Residue replacements in a nanobody modelled against a head-tail adaptor protein

The starting design was a 121-residue nanobody (VHH), placed against strands and neighbouring loops of a head-tail adaptor protein from Selenomonadaceae. Every structure and binding outcome described here was computed, and none was measured.

Target sequence: MIIGKLNHRVTLLQYTVVSEDVGFGPQKDWAEVATVWAQVHAPKFQAVAAVGSGDAVIITQGITIRKREDVNKGWRVRLDGRLYNILHVDSSKPAQLTLTTKPVEVDT

Starting nanobody: QVQLVESGGGSVQAGGSLRLSCAASGVTGSIVRMGWFRQAPGKQREFVAAILGYSGNTYYADSVKGRFTITRDNAKNTMYLQMDSLKPEDTAVYYCNAKQFTYSGKPYSYWGQGTQVTVSS

This is the structural model for those sequences.
């Protein structure tokens, strides 16, 4: 683990049951679980052939944090005010997690 | 430790309005839900209204829909309950409730001491 490279603050968010005691069944929302130091990697630009198009691009953002046991696919990361969906968690190294993320799309 | 302080209770004539406030202090994590419950003498405590922390989605008991409005000021960790078209059956002690998620990932639920609302016919 390269500690000097952990120079960004990120917030980890989980979509989870936040209310069960109001008589409407389980209610889910995003909960901020932790704010941690992170290494932010250069974004990767990948061209993806969309059906009927050839101009689709996917941008992924690699984010490395110190190892923890609770972070899963489907969580989100907030970095510099922007939200990213966690697509993959690489836990193969003993001291760190590397998260493959993409920006949350805003629907219109 | 989260502390909740209610205010704004009192006595009002039927058809009148009151505005309850609930201020949260000692918050060390994310308040994921705030809400109001009430208890009339001889009855069980019942749900009134709730607002979720991130989405802002609101939920109301059927008995108060269209008359009560819950809102939140995130900067002040304060929740409000606007109560309009009050009826004698709204007479109760109103309790503020909040649920906080902390760094450990365990949720905690907190209650205020309650504020009396009395509606006279």

Numbering is sequential along each chain and follows no antibody scheme. In CDR1, Val32 touched target Val18 and Ala31, while Arg33 bonded to target Ser19 and Asp21. CDR2 lay along target Gln27 to Trp30, and framework Phe37 and Phe47 met the target loop bearing Val22 and Phe24. In CDR3, Phe101 rested on target Thr16 and Ala31, and Tyr103 on target Arg68.

Each variant was made from, and compared with, the best design so far. All replacements were in the nanobody and were carried forward only where stated.

Variant 1. Serine 30, which grazed target Glu32, was changed to lysine, and leucine 52, which lay against target Val18 and Asp29, to glutamate. The pair was predicted to impair binding severely, and no reliable complex emerged. Charge repulsion between Glu52 and target Asp29 may have contributed.

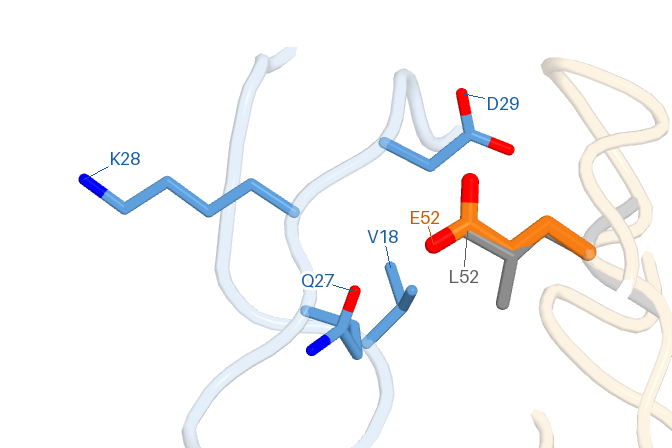
Leucine 52 to glutamate, overlaid on the earlier pose near target Val18 and Asp29, with the old side chain gray, the new one orange and target residues blue. These views use one predicted model apiece and draw its polar contacts as dashes; the description keeps to bonds found in a majority of the models.

Variant 2. The replacements were tyrosine 54 to arginine and tyrosine 103 to proline. Tyr54 had covered target Leu13 and Trp30, with a backbone hydrogen bond to target Asp29, and Tyr103 had touched target Arg68. Together they were predicted to be very harmful, leaving the placement uncertain. Losing either ring could have been responsible.

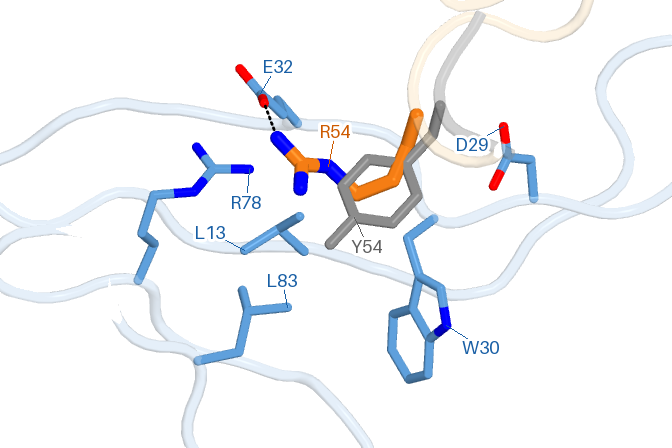
Tyrosine 54 to arginine, with target Leu13, Trp30 and Arg78.

Variant 3. Glycine 53, only just reaching target Asp29, became serine, and glycine 105, without lasting target contact, became leucine. This was predicted to improve binding, and both were kept. Ser53 made a backbone hydrogen bond to target Asp29, while Leu105 stayed clear of the target. Tyr54 gained a hydrogen bond to target Arg78, although Leu52 and Tyr59 each lost an interaction. Replacing flexible glycines may have steadied the loops.

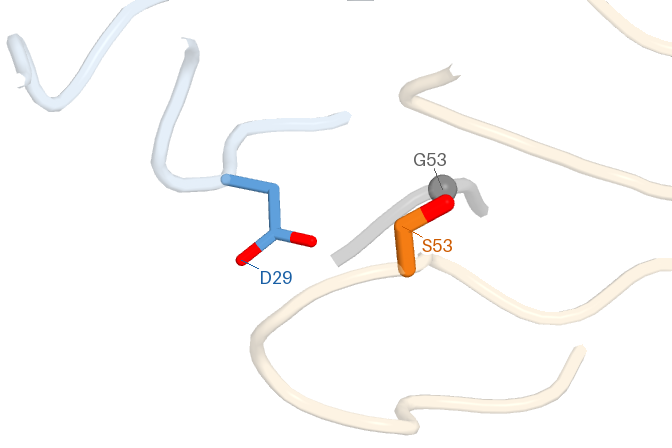
Glycine 53 to serine, with target Asp29.

Variant 4. Phenylalanine 101, resting on target Thr16 and Ala31, was changed to leucine. The replacement was predicted to be harmless but brought no gain. Leu101 leaned on target Val18 instead, so one nonpolar contact apparently substituted for another.

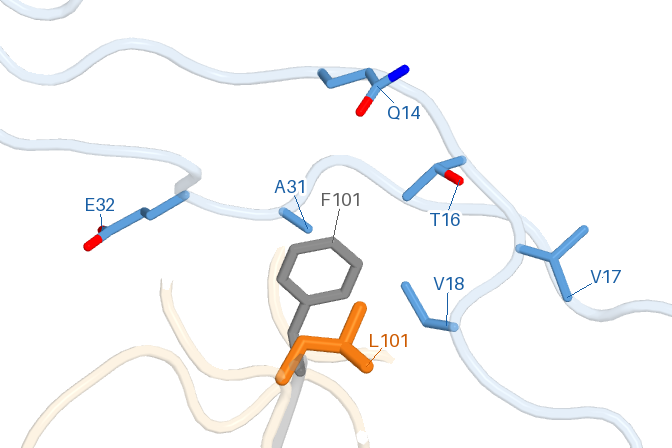
Phenylalanine 101 to leucine, with target Thr16, Val18 and Ala31.

Variant 5. Tyrosine 59, lying against target Phe24 and Gln27, was changed to tryptophan. The larger ring was predicted to impair binding. It kept both partners, but Ser53 lost its bond to target Asp29. The added bulk may have shifted CDR2.

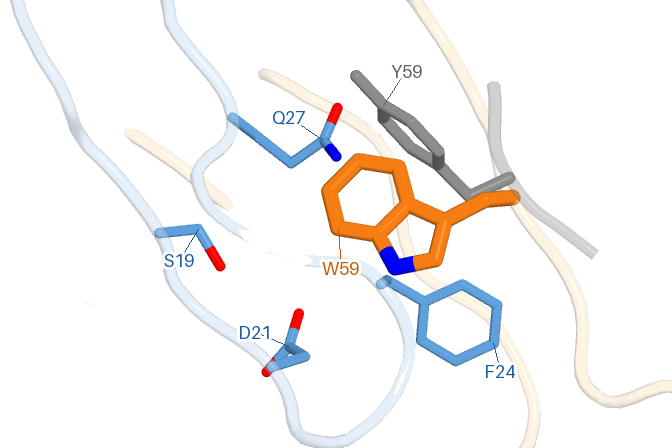
Tyrosine 59 to tryptophan, with target Phe24 and Gln27.

Variant 6. Tyrosine 54, which covered target Leu13 and Trp30 and bonded to target Asp29 and Arg78, was changed to phenylalanine. Removing the hydroxyl was predicted to be helpful, and Phe54 was carried forward. It gave up the Arg78 bond, retained the other contacts and added target Leu83. Elsewhere, Tyr103 gained a hydrogen bond to target Asp70 and Ser53 lost its bond. A wholly nonpolar ring probably suited this hydrophobic patch better.

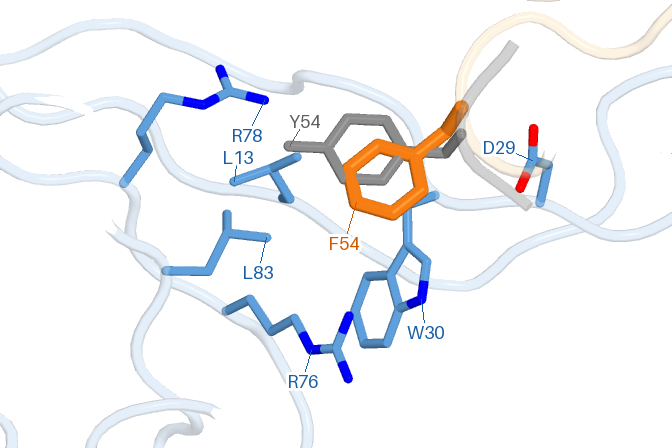
Tyrosine 54 to phenylalanine, with target Leu13, Trp30 and Leu83.

Variant 7. Leucine 52, against target Asp29, became glutamate, and tyrosine 59, against target Phe24 and Gln27, became valine. The combination was predicted to be very harmful and yielded no dependable structure. Glu52 again put two acids close together, though the lost ring could also have mattered.

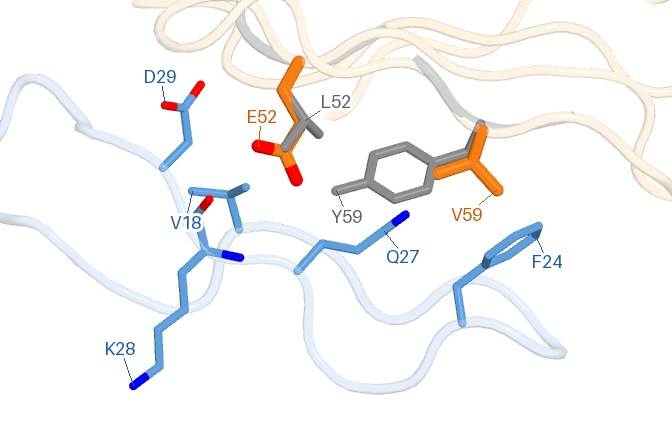
Leucine 52 to glutamate and tyrosine 59 to valine, overlaid on the earlier pose near target Phe24, Gln27 and Asp29.

Variant 8. Leucine 52, touching target Asp29, was changed to threonine, and proline 107, skimming target Val18, to methionine. These replacements were predicted to impair binding. Thr52 hydrogen-bonded to target Asp29 and Met107 settled on target Val18, but Phe101 lost target Thr16 and Val33, and Tyr103 its bond to target Asp70. Those CDR3 losses may have outweighed the gains.

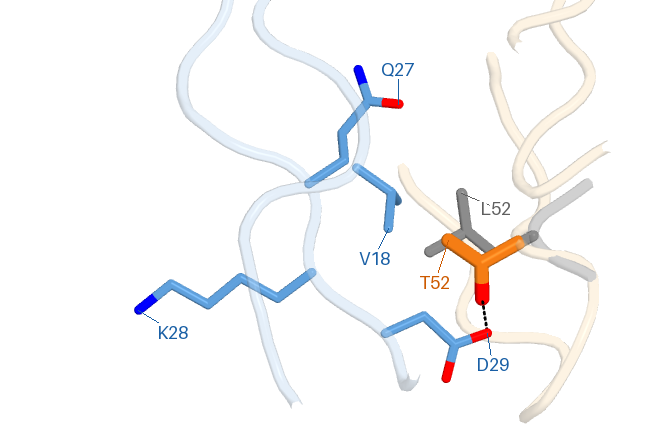
Leucine 52 to threonine, with target Val18 and Asp29.

Variant 9. Phenylalanine 54, on target Leu13, Trp30 and Leu83, reverted to tyrosine, and serine 55, doubly hydrogen-bonded to target Asp29, became proline. The pair was predicted to impair binding greatly, with no convincing placement. Since earlier designs had accommodated Tyr54, the likelier cause was proline, which has neither a backbone NH nor a hydroxyl to donate.

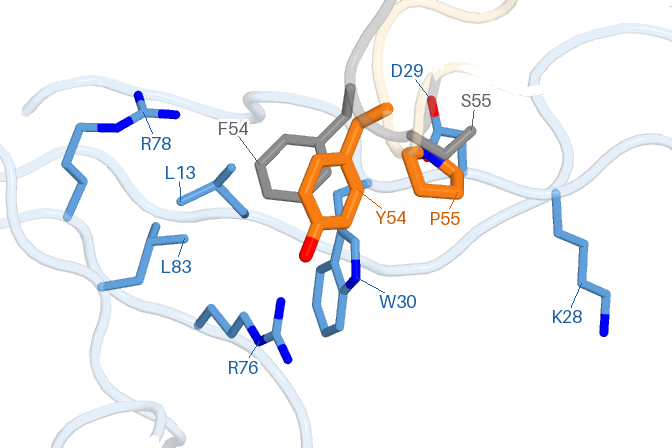
Phenylalanine 54 to tyrosine and serine 55 to proline, overlaid on the earlier pose near target Asp29 and Trp30.

Variant 10. Lysine 106, which had no persistent target contact, was changed to threonine. This was predicted to leave binding essentially unchanged. Thr106 also stayed off the target, which probably explained the indifference.

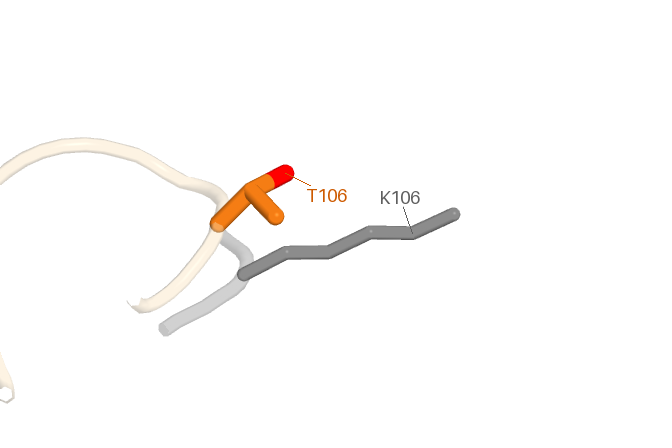
Lysine 106 to threonine, with no target residue near enough to draw.

Variant 11. Serine 55, bonded to target Asp29, became aspartate, and tyrosine 103, which touched target Val33 and bonded to target Arg68 and Asp70, became tryptophan. The two were predicted to be highly harmful, and the complex could not be modelled reliably. Asp55 plausibly repelled target Asp29, but its effect was not isolated.

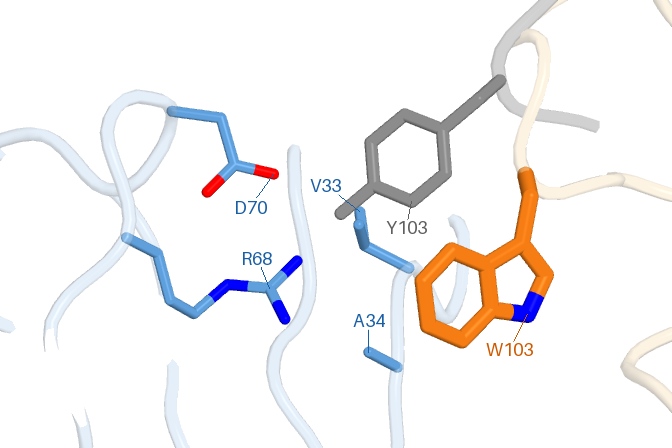
Tyrosine 103 to tryptophan, overlaid on the earlier pose near target Val33, Arg68 and Asp70.

Variant 12. Phenylalanine 54, covering target Leu13, Trp30 and Leu83, was changed to lysine. This single replacement was predicted to impair binding severely. Lys54 formed a salt bridge with target Glu32, but left both target leucines and approached the positively charged target Arg78. Ser55 also lost a bond to target Asp29. The ion pair apparently could not compensate for lost hydrophobic contact and added repulsion.

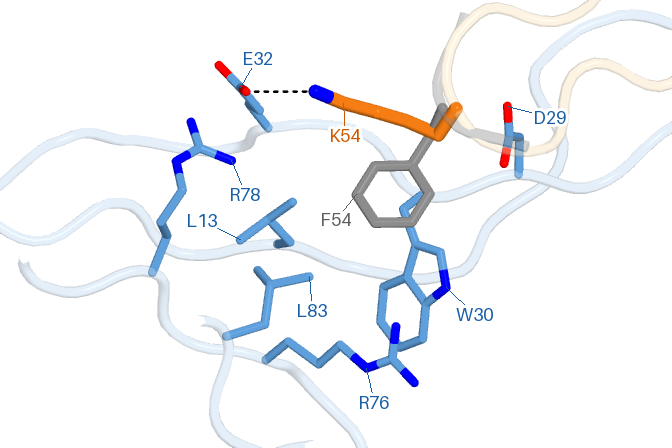
Phenylalanine 54 to lysine, with target Trp30, Glu32 and Arg78.

Variant 13. Tyrosine 103, contacting target Val33, Arg68 and Asp70, became glutamate, and proline 107, at the edge of target Val18, became leucine. Together they were predicted to be harmless, though no better. Glu103 touched only target Ala34, while Leu107 lay against target Val18 and Leu105 reached target Val33. The new nonpolar contacts may have offset the lost tyrosine.

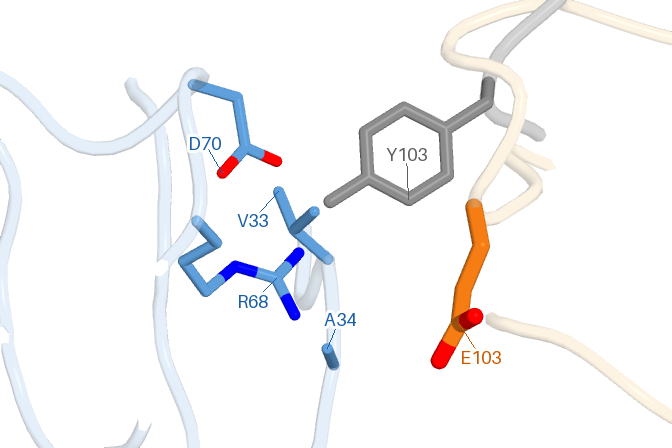
Tyrosine 103 to glutamate, with target Ala34, Arg68 and Asp70.

Variant 14. Leucine 52, beside target Asp29, was changed to asparagine, and tyrosine 59, on target Phe24 and Gln27, to leucine. The replacements were predicted to impair binding sharply and gave no trustworthy arrangement. Both reduced the surface available for packing, a possible cause.

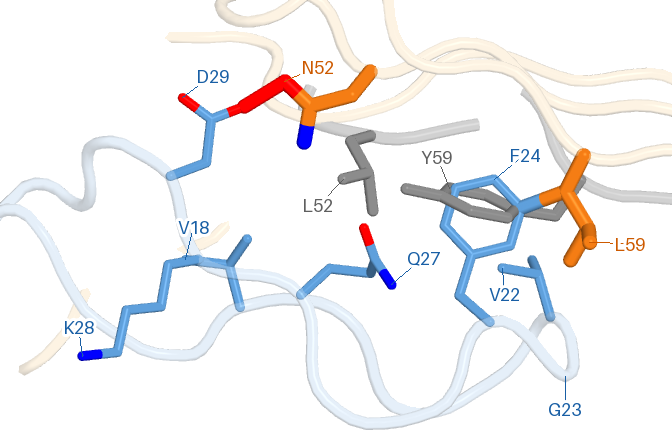
Leucine 52 to asparagine and tyrosine 59 to leucine, with target Phe24, Gln27 and Asp29.

Variant 15. Leucine 52, against target Asp29, became phenylalanine, and phenylalanine 101, on target Thr16, Ala31 and Val33, became valine. This pairing was predicted to be very harmful, and the nanobody's position was left in doubt. Phe52 may have been too bulky, or Val101 too short.

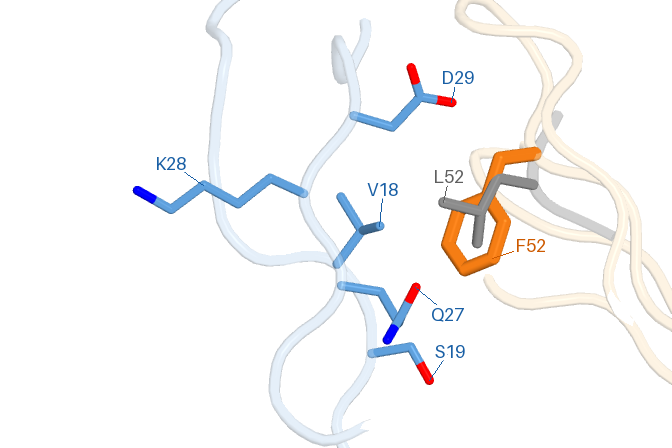
Leucine 52 to phenylalanine, with target Val18 and Asp29.

Variant 16. Phenylalanine 54, on target Leu13, Trp30 and Leu83, was changed to leucine, and tyrosine 59, on target Phe24 and Gln27, to threonine. Removing both rings was predicted to impair binding heavily. No reliable complex resulted, perhaps because smaller side chains could not cover the two patches.

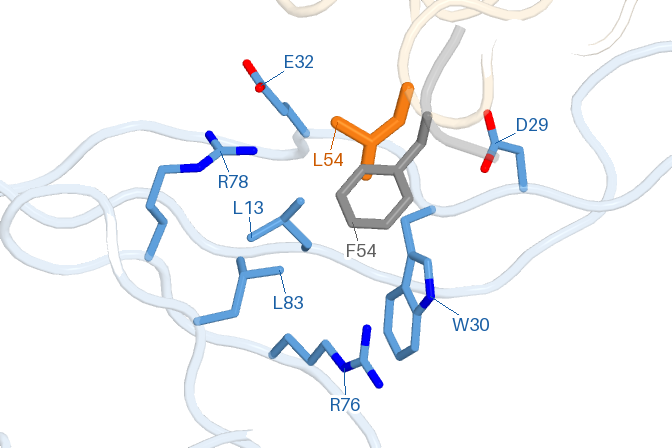
Phenylalanine 54 to leucine, with target Leu13, Trp30 and Leu83.

Variant 17. Glycine 29, which brushed target Glu32, and arginine 33, which touched target Ser19 and formed a salt bridge with target Asp21, both became serine. The pair was predicted to improve binding and was kept. Ser29 remained peripheral, whereas Ser33 hydrogen-bonded to the backbone of target Val18. Lys99 took over the salt bridge, Leu52 regained target Val18, and Tyr59 again bonded to target Gln27. The smaller residue at 33 may have allowed a closer fit, although neither replacement was tested alone.

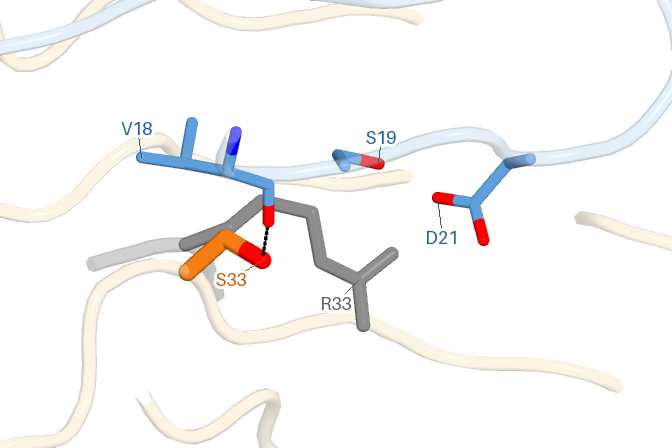
Arginine 33 to serine, with target Val18, Ser19 and Asp21.

Variant 18. Lysine 99, touching target Ser19 and paired with target Asp21, became arginine, and proline 107, now against target Val17 and Val18, became leucine. These were predicted to be very harmful. Arg99 made no salt bridge, Leu107 kept only target Val18, and Tyr103 lost contacts with target Val33 and Asp70. Leu107 had been tolerated in variant 13, which suggested arginine as the cause, though the surrounding design differed.

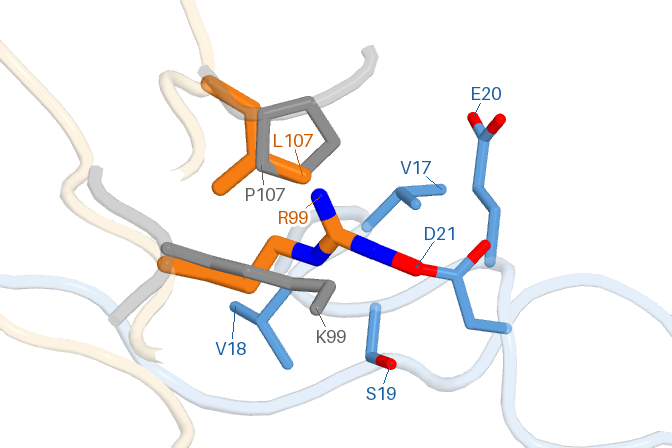
Lysine 99 to arginine and proline 107 to leucine, with target Val17, Val18 and Asp21.

The best design overall was variant 17, which carried Ser29, Ser33, Ser53, Phe54 and Leu105. It was predicted to bind far better than the starting design, with a confidently modelled interface.

Final nanobody: QVQLVESGGGSVQAGGSLRLSCAASGVTSSIVSMGWFRQAPGKQREFVAAILSFSGNTYYADSVKGRFTITRDNAKNTMYLQMDSLKPEDTAVYYCNAKQFTYSLKPYSYWGQGTQVTVSS

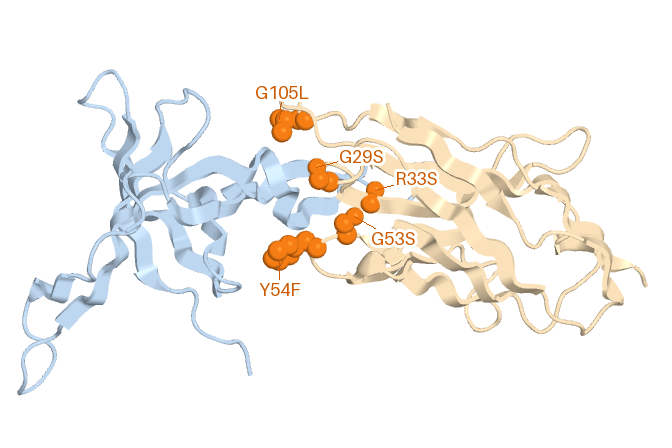
The final complex, with the target pale blue, the nanobody pale orange and side chains that differ from the start as orange spheres.

Against this target, the predictions favored an interface built around CDR2: a nonpolar ring at 54 over target Leu13 and Trp30, leucine at 52 by target Val18, serine at 55 bonding to target Asp29, and tyrosine at 59 on target Phe24 and Gln27. The evidence for 52 and 55 came only from paired replacements. They also favored a small polar residue at 33 beside the target backbone, together with lysine at 99 facing target Asp21. Nonpolar Val32, Phe37, Phe47 and Pro107 completed the surface, with phenylalanine or leucine at 101, while 103 and 106 appeared more permissive. The predictions argued against positive charge at 54, acids near target Asp29, proline at 55, and either enlarging or removing the ring at 59.